The starting design was a nanobody set against a largely helical face of its target, a bacterial HEPN domain-containing protein. Its CDR3 loop made most of the contacts, with CDR1, CDR2 and part of the framework alongside. All the structures and binding effects here were computed, and it would take experiments to confirm them.

The target's sequence was: MLAKDKDWARGYAKQALSDLDAREILVRGNAEKCHRLHFHQMAAEKMCKAYLTVANGHENVKKIHAYVARNLPIIARQFYSVKNDNNEISRWEISEIKRLSREIEILAPACDHGDLRKDNSEYPWQDGNGKIQTPCEYKFSNINDGSRAITRLIRLIREASEYYSR

The starting nanobody's sequence was: QVQLQESGGGLVQAGGSLRLSCAASGRTSNIVQMAWFRQTPGKEREFVAAIILLDGSTLYADSVKGRLTISRGNAKNTVSLQMNVLKPDDTAVYYCAALRLTKRDFYHYWGQGTQVTVSS

Modelled complex:
């Protein structure tokens, strides 16, 4: 790994930790769900970029989006295996991480085709009925951000980011 | 503490195929990922493909998708890169890499490289 790649990975990991701290402030302040989810998504993406920078080098990471749905389950399995003396994450828990990783990935606006992603946490979008949905008024019913599963996922992101920030 | 040995490089005509192999030896516990990178003179090392040893999941650079395939070998901590429909632009030194995670830190290990030359 190039020396500058280690610095880039640390940068992504430290920024992910900062995004999680901001999320905690927003949760304590009862901020709108879009904001809490937005910082969750940003932290997850940056942690994935830290991992990919370690694994693949930064030059390749800056040109691709870190796919949370693809990478977070991989990171979870690797990290739990290393950290917990092979006391492995259960099949049920990894299945939940896969599902939640997809739900979190959707929160980012995707501009590849000029269209904003349905259910993103940042920008208005037009739904299938032609109505303009605005994130600050949207329920995000697909994600229960107070659930035990989300709480465990936040802890995973924090712990992995701490690991890669070294 | 981890040694990586590449093999299978050489000279091939455009449109041809090669299969590269890499074996890890030494302190191989907790190797979680193995990968191939390539480098041409004067350029930075370029990611090609990676495989997660635990479940066989793969990642590819966009420039090689569909032509190059990484897979686990039969021996533990062994990977191969099947390279098909080779082009002159694929000419490079190909390096095997391993990512090892421990409770304290992560480590990257590199092989010495194997030359692949694709003639037109």
């Amino acid at each position: 790994m190039l020396a500058k790649d280690k610095d880039w990975a640390r940068g992504y990991a430290k920024q992910a930790l900062s995004d999680l701290d901001a999320r905690e402030i927003l949760v304590r302040g009862n901020a709108e769900k879009c904001h809490r989810l937005h910082f969750h998504q940003m932290a997850a993406e940056k942690m994935c970029k830290a991992y990919l920078t370690v694994a693949n080098g930064h030059e390749n990471v800056k040109k691709i989006h870190a796919y949370v749905a693809r990478n977070l389950p991989i990171i979870a399995r690797q990290f739990y295996s290393v950290k917990n003396d092979n006391n492995e994450i259960s099949r049920w828990e990894i299945s939940e991480i896969k599902r939640l990783s997809r739900e979190i990935e959707i929160l980012a606006p995707a501009c590849d085709h000029g269209d904003l992603r349905k259910d993103n946490s940042e920008y208005p979008w037009q739904d299938g009925n032609g109505k303009i949905q605005t994130p600050c008024e949207y329920k995000f019913s697909n994600i229960n951000d107070g659930s035990r599963a989300i709480t465990r996922l936040i802890r995973l992101i924090r712990e992995a980011s701490e690991y890669y920030s070294r | 503490q981890v040694q990586l040995q590449e093999s299978g490089g050489g000279l091939v005509q455009a449109g041809g195929s090669l299969r590269l192999s890499c074996a890890a030896s030494g302190r191989t516990s907790n190797i979680v990922q193995m990968a191939w990178f390539r480098q041409t003179p004067g350029k930075e090392r370029e990611f090609v493909a990676a495989i997660i040893l635990l479940d066989g999941s793969t990642l590819y650079a966009d420039s090689v998708k569909g032509r190059l395939t990484i897979s686990r070998g039969n021996a533990k901590n062994t990977v191969s890169l099947q390279m098909n429909v080779l082009k002159p632009d694929d000419t490079a030194v190909y390096y095997c890499a391993a990512l090892r995670l421990t409770k304290r830190d992560f480590y990257h290990y590199w092989g010495q490289g194997t030359q692949v030359t694709v003639s037109s």

Numbering runs sequentially along each chain, without an antibody scheme. The nanobody's CDR3 lay across the target's V54, Y163 and Y164, CDR1 met the target's Y51 and Q78, and CDR2 met its I74 and R77.

We began in CDR3 with D105W, where the aspartate's backbone hydrogen-bonded to the target's Y163. The mutant's predicted affinity fell sharply. It could not be placed on the target with confidence, so any explanation is tentative, but a bulky indole may have disturbed the loop's shape.

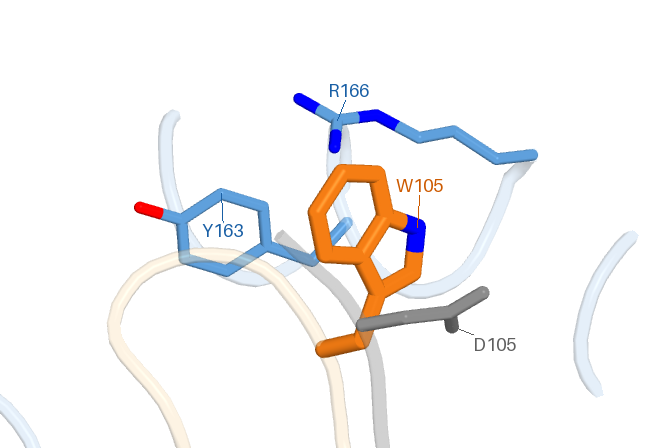
D105W near the target's Y163 and R166, with the old side chain in gray, the new one in orange and target residues in blue. Each close-up shows one of several predicted models, with close polar atoms joined by dashes; the text goes by what most predictions agree on, which may be fewer bonds.

Q33N shortened a CDR1 glutamine that hydrogen-bonded to the target's Y51. It was predicted to be highly beneficial for binding, and became the working design. The asparagine packed against the target's A55 and hydrogen-bonded to its N56. Elsewhere, the nanobody's N30 and K103 gained contact with the target's V82, while a few interactions disappeared, including the salt bridge from its D55 to the target's R77. The shorter amide probably let the whole interface settle differently.

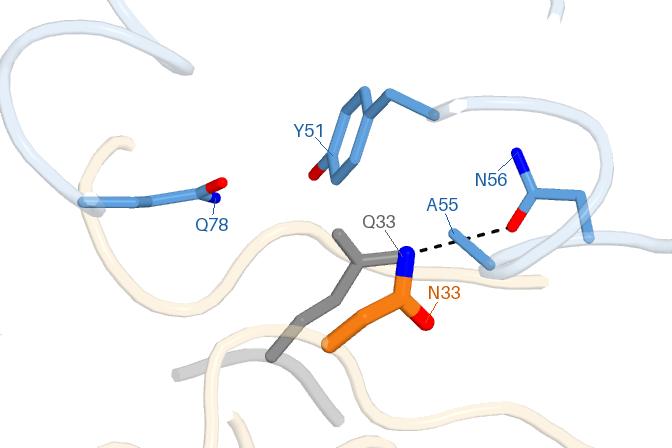
Q33N beside the target's Y51, A55, N56 and Q78.

In CDR2, L54E replaced a leucine that rested against the target's R77. In the calculation, this hurt binding badly. The glutamate kept that contact and even formed a salt bridge with the arginine. An exposed ion pair may have been poor compensation for losing a hydrophobic side chain and partly stripping a charge of its water.

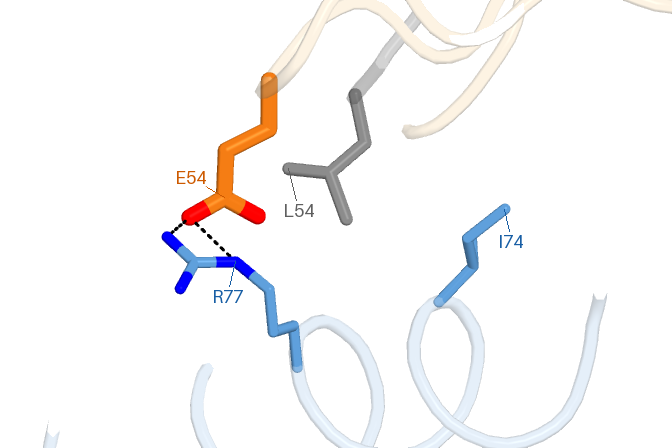
L54E with the target's I74 and R77.

F106W enlarged a CDR3 ring that touched the target's V54, Y163 and Y164, at a position whose backbone also hydrogen-bonded to Y163. Predicted affinity decreased. Tryptophan retained all three neighbours and reached the target's K6, but the backbone bond was gone, suggesting that the larger ring displaced the loop.

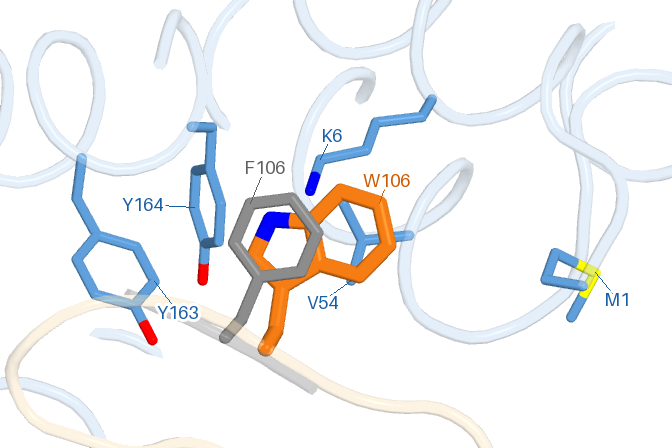
F106W among the target's M1, K6, V54, Y163 and Y164.

F106I put a branched aliphatic side chain in place of the same ring. This was expected to be detrimental to binding. Isoleucine still met both target tyrosines but lost V54 and the backbone bond, and the nanobody's H108 also came away from V54. It probably could not span the patch that phenylalanine covered.

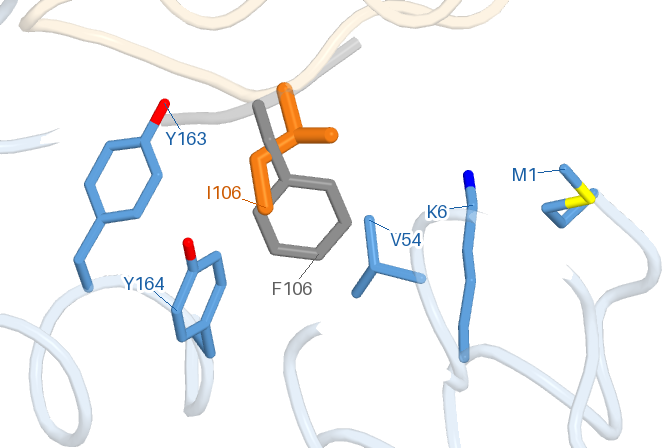
F106I among the target's M1, K6, V54, Y163 and Y164.

With N33W we returned to the asparagine lying against the target's A55 and N56. The substitution hurt modelled binding. Tryptophan preserved both interactions and added a hydrogen bond to the backbone of A55, so the contacts alone did not explain the loss. Given that glutamine had also done less well, the site may simply suit a compact residue.

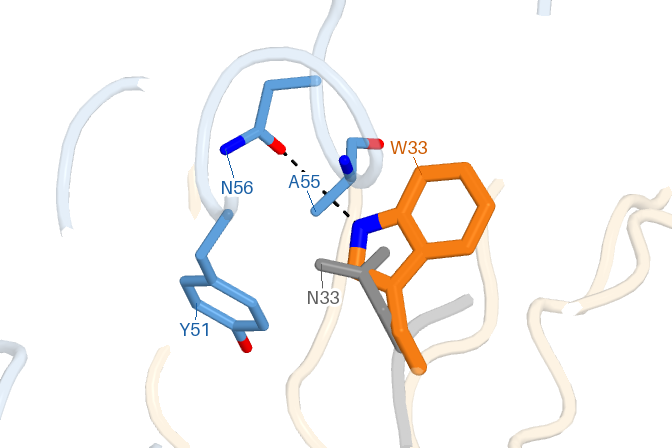
N33W beside the target's Y51, A55 and N56.

L99F altered a CDR3 leucine seated on the target's V54 and A55. The mutant's computed affinity dropped steeply. Phenylalanine touched both and reached the target's Y51 too, but the nanobody's N33 lost its contact with A55. The ring may have crowded a space that these two nanobody residues shared.

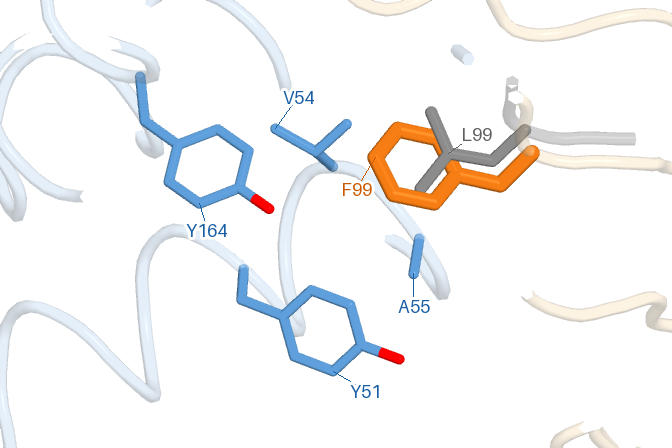
L99F with the target's Y51, V54, A55 and Y164.

F106L exchanged the ring on the target's V54, Y163 and Y164 for leucine. It was predicted to be severely detrimental, and no reliable binding arrangement emerged. There were no contacts to interpret, though the result was consistent with a need for a flat aromatic surface here.

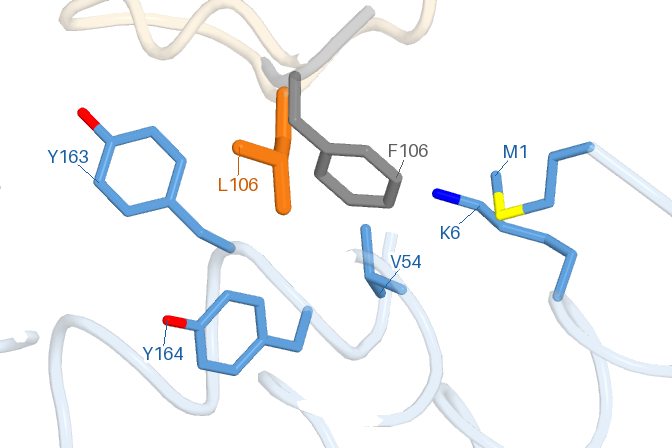
F106L with the target's M1, K6, V54, Y163 and Y164.

A50S added a hydroxyl to a CDR2 alanine that only grazed the target's N56. By the prediction, it neither helped nor hurt binding, and we kept alanine. The serine did hydrogen-bond to N56, but that bond perhaps only replaced ones that both groups could make with water.

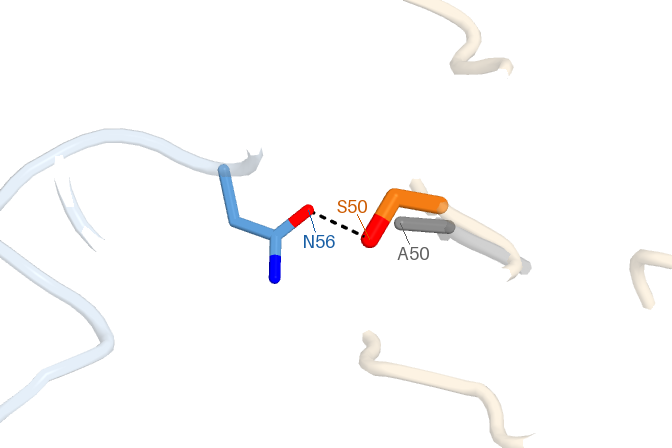
A50S next to the target's N56.

H108Q changed a CDR3 histidine that touched the target's M1 and V54 and hydrogen-bonded to the backbone of V54. Predicted affinity went down. Glutamine retained only the M1 contact, and its flexible amide was probably a poorer partner than a ring for this nonpolar spot.

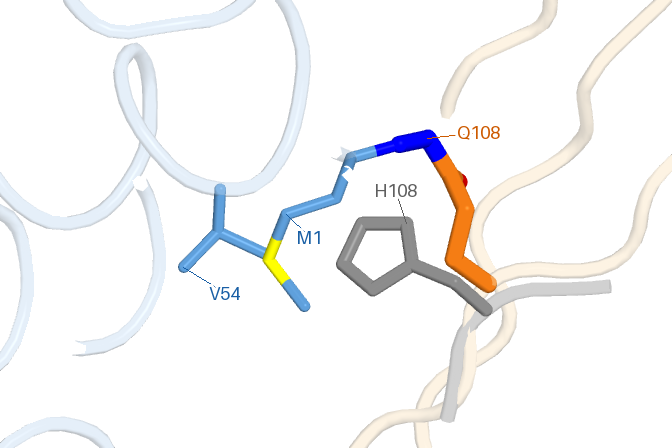
H108Q beside the target's M1 and V54.

D105L placed leucine at the aspartate whose backbone bonded to the target's Y163. It was expected to be very harmful to binding, and the complex could not be modelled confidently. Leucine is much smaller than tryptophan, so the trouble at this position may have been the missing carboxylate as much as added bulk.

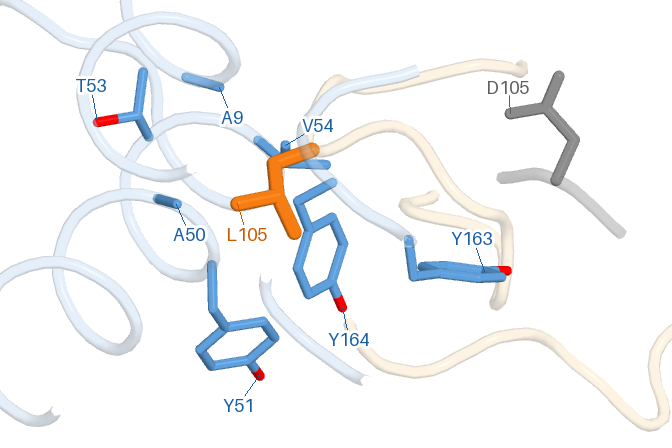
D105L, laid onto the earlier design's pose, with target residues including Y51, V54, Y163 and Y164.

F106M offered a flexible side chain in place of the ring against the target's V54, Y163 and Y164. This hurt computed binding greatly. Methionine kept all three contacts and the backbone bond, although the nanobody's H108 no longer packed on V54. That small change hardly accounted for the drop, and the ring's rigidity may have mattered as well.

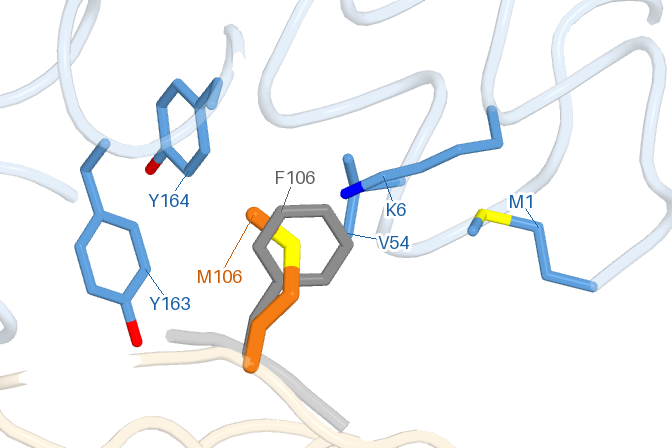
F106M among the target's M1, K6, V54, Y163 and Y164.

L54D put a short acid where the nanobody's leucine lay against the target's R77. Predicted affinity fell a long way, with no dependable placement on the target. Both acids had now fared poorly, suggesting that nonpolar contact mattered more here than pairing with the arginine's charge.

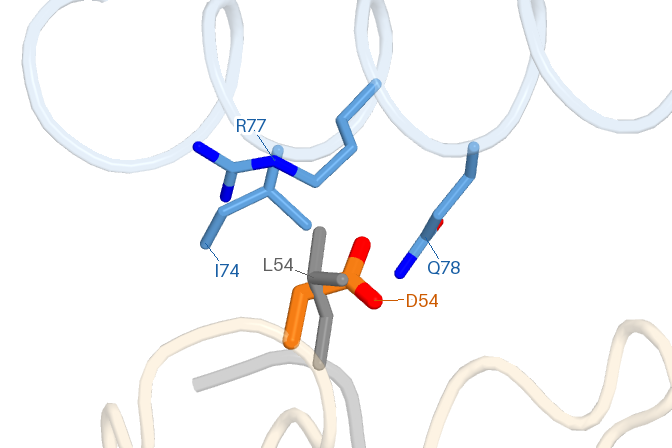
L54D with the target's I74, R77 and Q78.

H108F revisited the histidine that touched the target's M1 and V54 and bonded to the V54 backbone. It was predicted to benefit binding, and the Q33N/H108F mutant became the working design. Like glutamine, phenylalanine contacted only M1, so the difference probably lay in how well a hydrophobic ring suits methionine. The nanobody's F106 now reached M1 too, while its N33 gave up the bond to the target's N56 to pack against and hydrogen-bond with Y51.

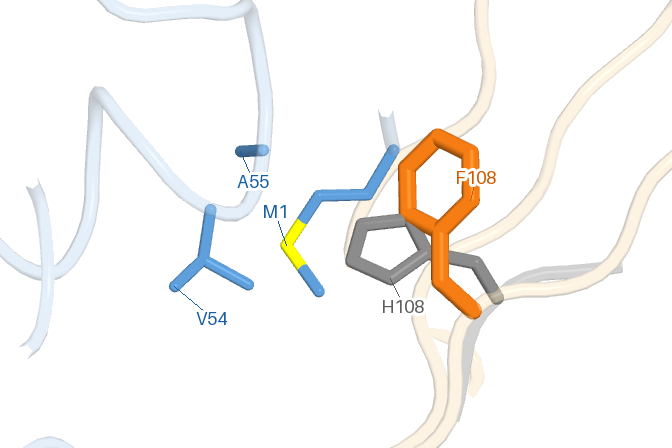
H108F beside the target's M1, V54 and A55.

L59I moved the branch in a CDR2 leucine that leaned on the target's N56 and I64. Modelled binding was essentially unaffected, and leucine stayed. Isoleucine only brushed those residues and the target's N60, which suggested that close packing here contributed little.

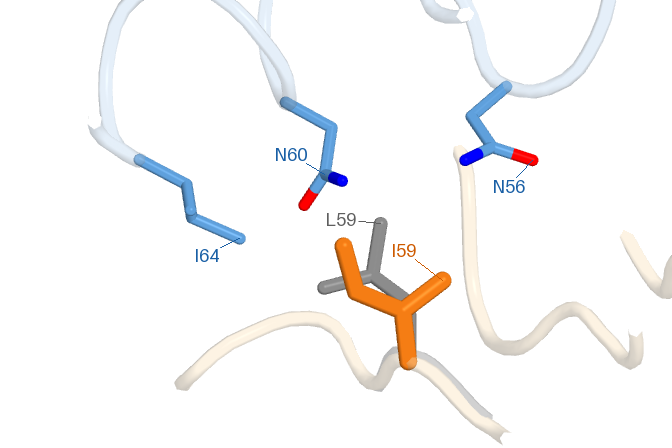
L59I near the target's N56, N60 and I64.

We tried D105L again on the new working design, where the aspartate's backbone still bonded to the target's Y163. Predicted affinity decreased sharply. This time contacts could be read: leucine kept the bond and touched the target's R166, but the nanobody's N33, L54 and K103 lost packing against the target's Y51, I74 and K83, respectively. Such scattered losses suggested that aspartate helped hold CDR3 in a shape that seated the whole nanobody.

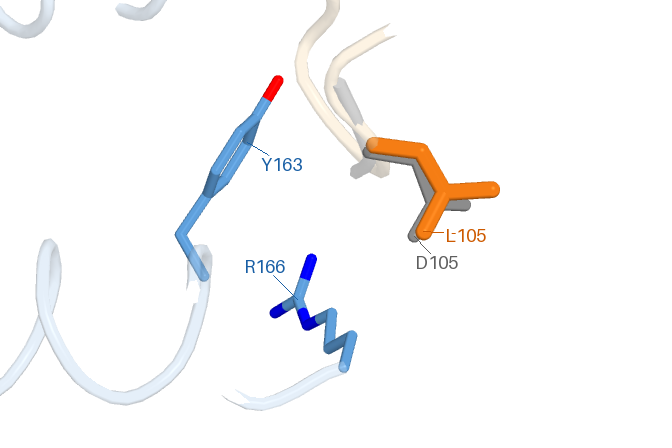
D105L in the Q33N/H108F design, near the target's Y163 and R166.

F106I was also repeated, now removing a ring that touched the target's M1 as well as V54, Y163 and Y164. It was predicted to be strongly detrimental. Isoleucine held only the two tyrosines, and CDR1 lost contacts with the target's Y51, S81 and V82. New polar interactions, including a salt bridge from the nanobody's K103 to the target's D85, apparently could not make up for the lost packing.

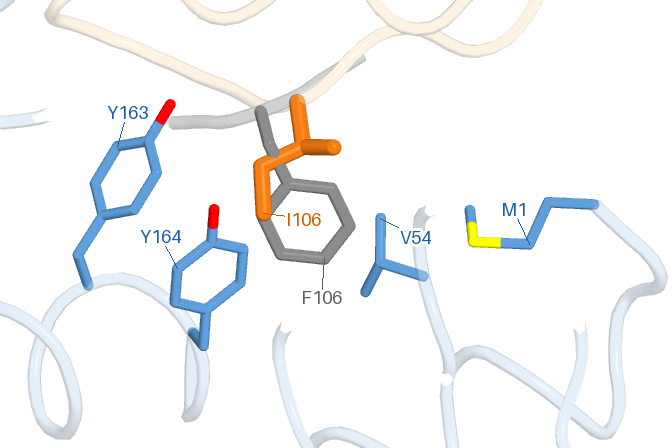
F106I in the Q33N/H108F design, among the target's M1, V54, Y163 and Y164.

The best design overall was therefore Q33N/H108F, with a confidently modelled interface and predicted binding far better than at the start.

Its sequence was: QVQLQESGGGLVQAGGSLRLSCAASGRTSNIVNMAWFRQTPGKEREFVAAIILLDGSTLYADSVKGRLTISRGNAKNTVSLQMNVLKPDDTAVYYCAALRLTKRDFYFYWGQGTQVTVSS

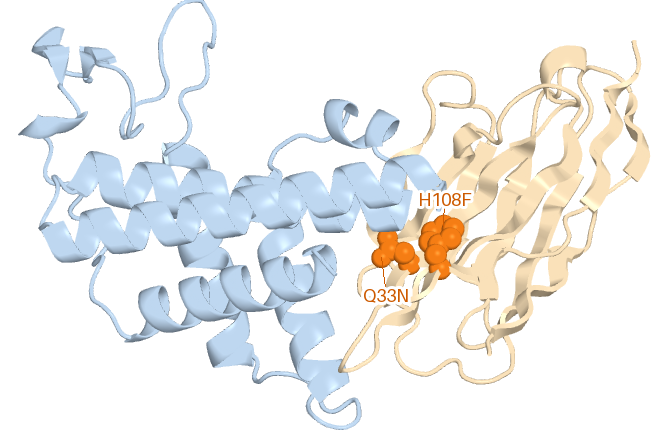
The final complex, with the target in pale blue, the nanobody in pale orange and the side chains changed by Q33N/H108F as orange spheres.

So what did this target want? The predictions favored nonpolar side chains of the right shape over its M1, V54, A55, Y163 and Y164. On the nanobody, that meant phenylalanine at 106, where every replacement did worse, another phenylalanine at 108, and leucine rather than a ring at 99. They favored a compact asparagine at 33, against the target's Y51 and A55, and leucine at 54, across its I74 and R77. They also favored aspartate at 105, within the stretch of CDR3 whose backbone bonded to the target's Y163 and R166. Nanobody positions 50 and 59 tolerated conservative changes.

The substitutions to avoid, by these predictions, were acids at nanobody position 54, large rings at 33 or 99, hydrophobic residues at 105, and glutamine at 108. An extra hydrogen bond or salt bridge was no guarantee of better predicted binding, and the fit of the surrounding side chains seemed to count for more.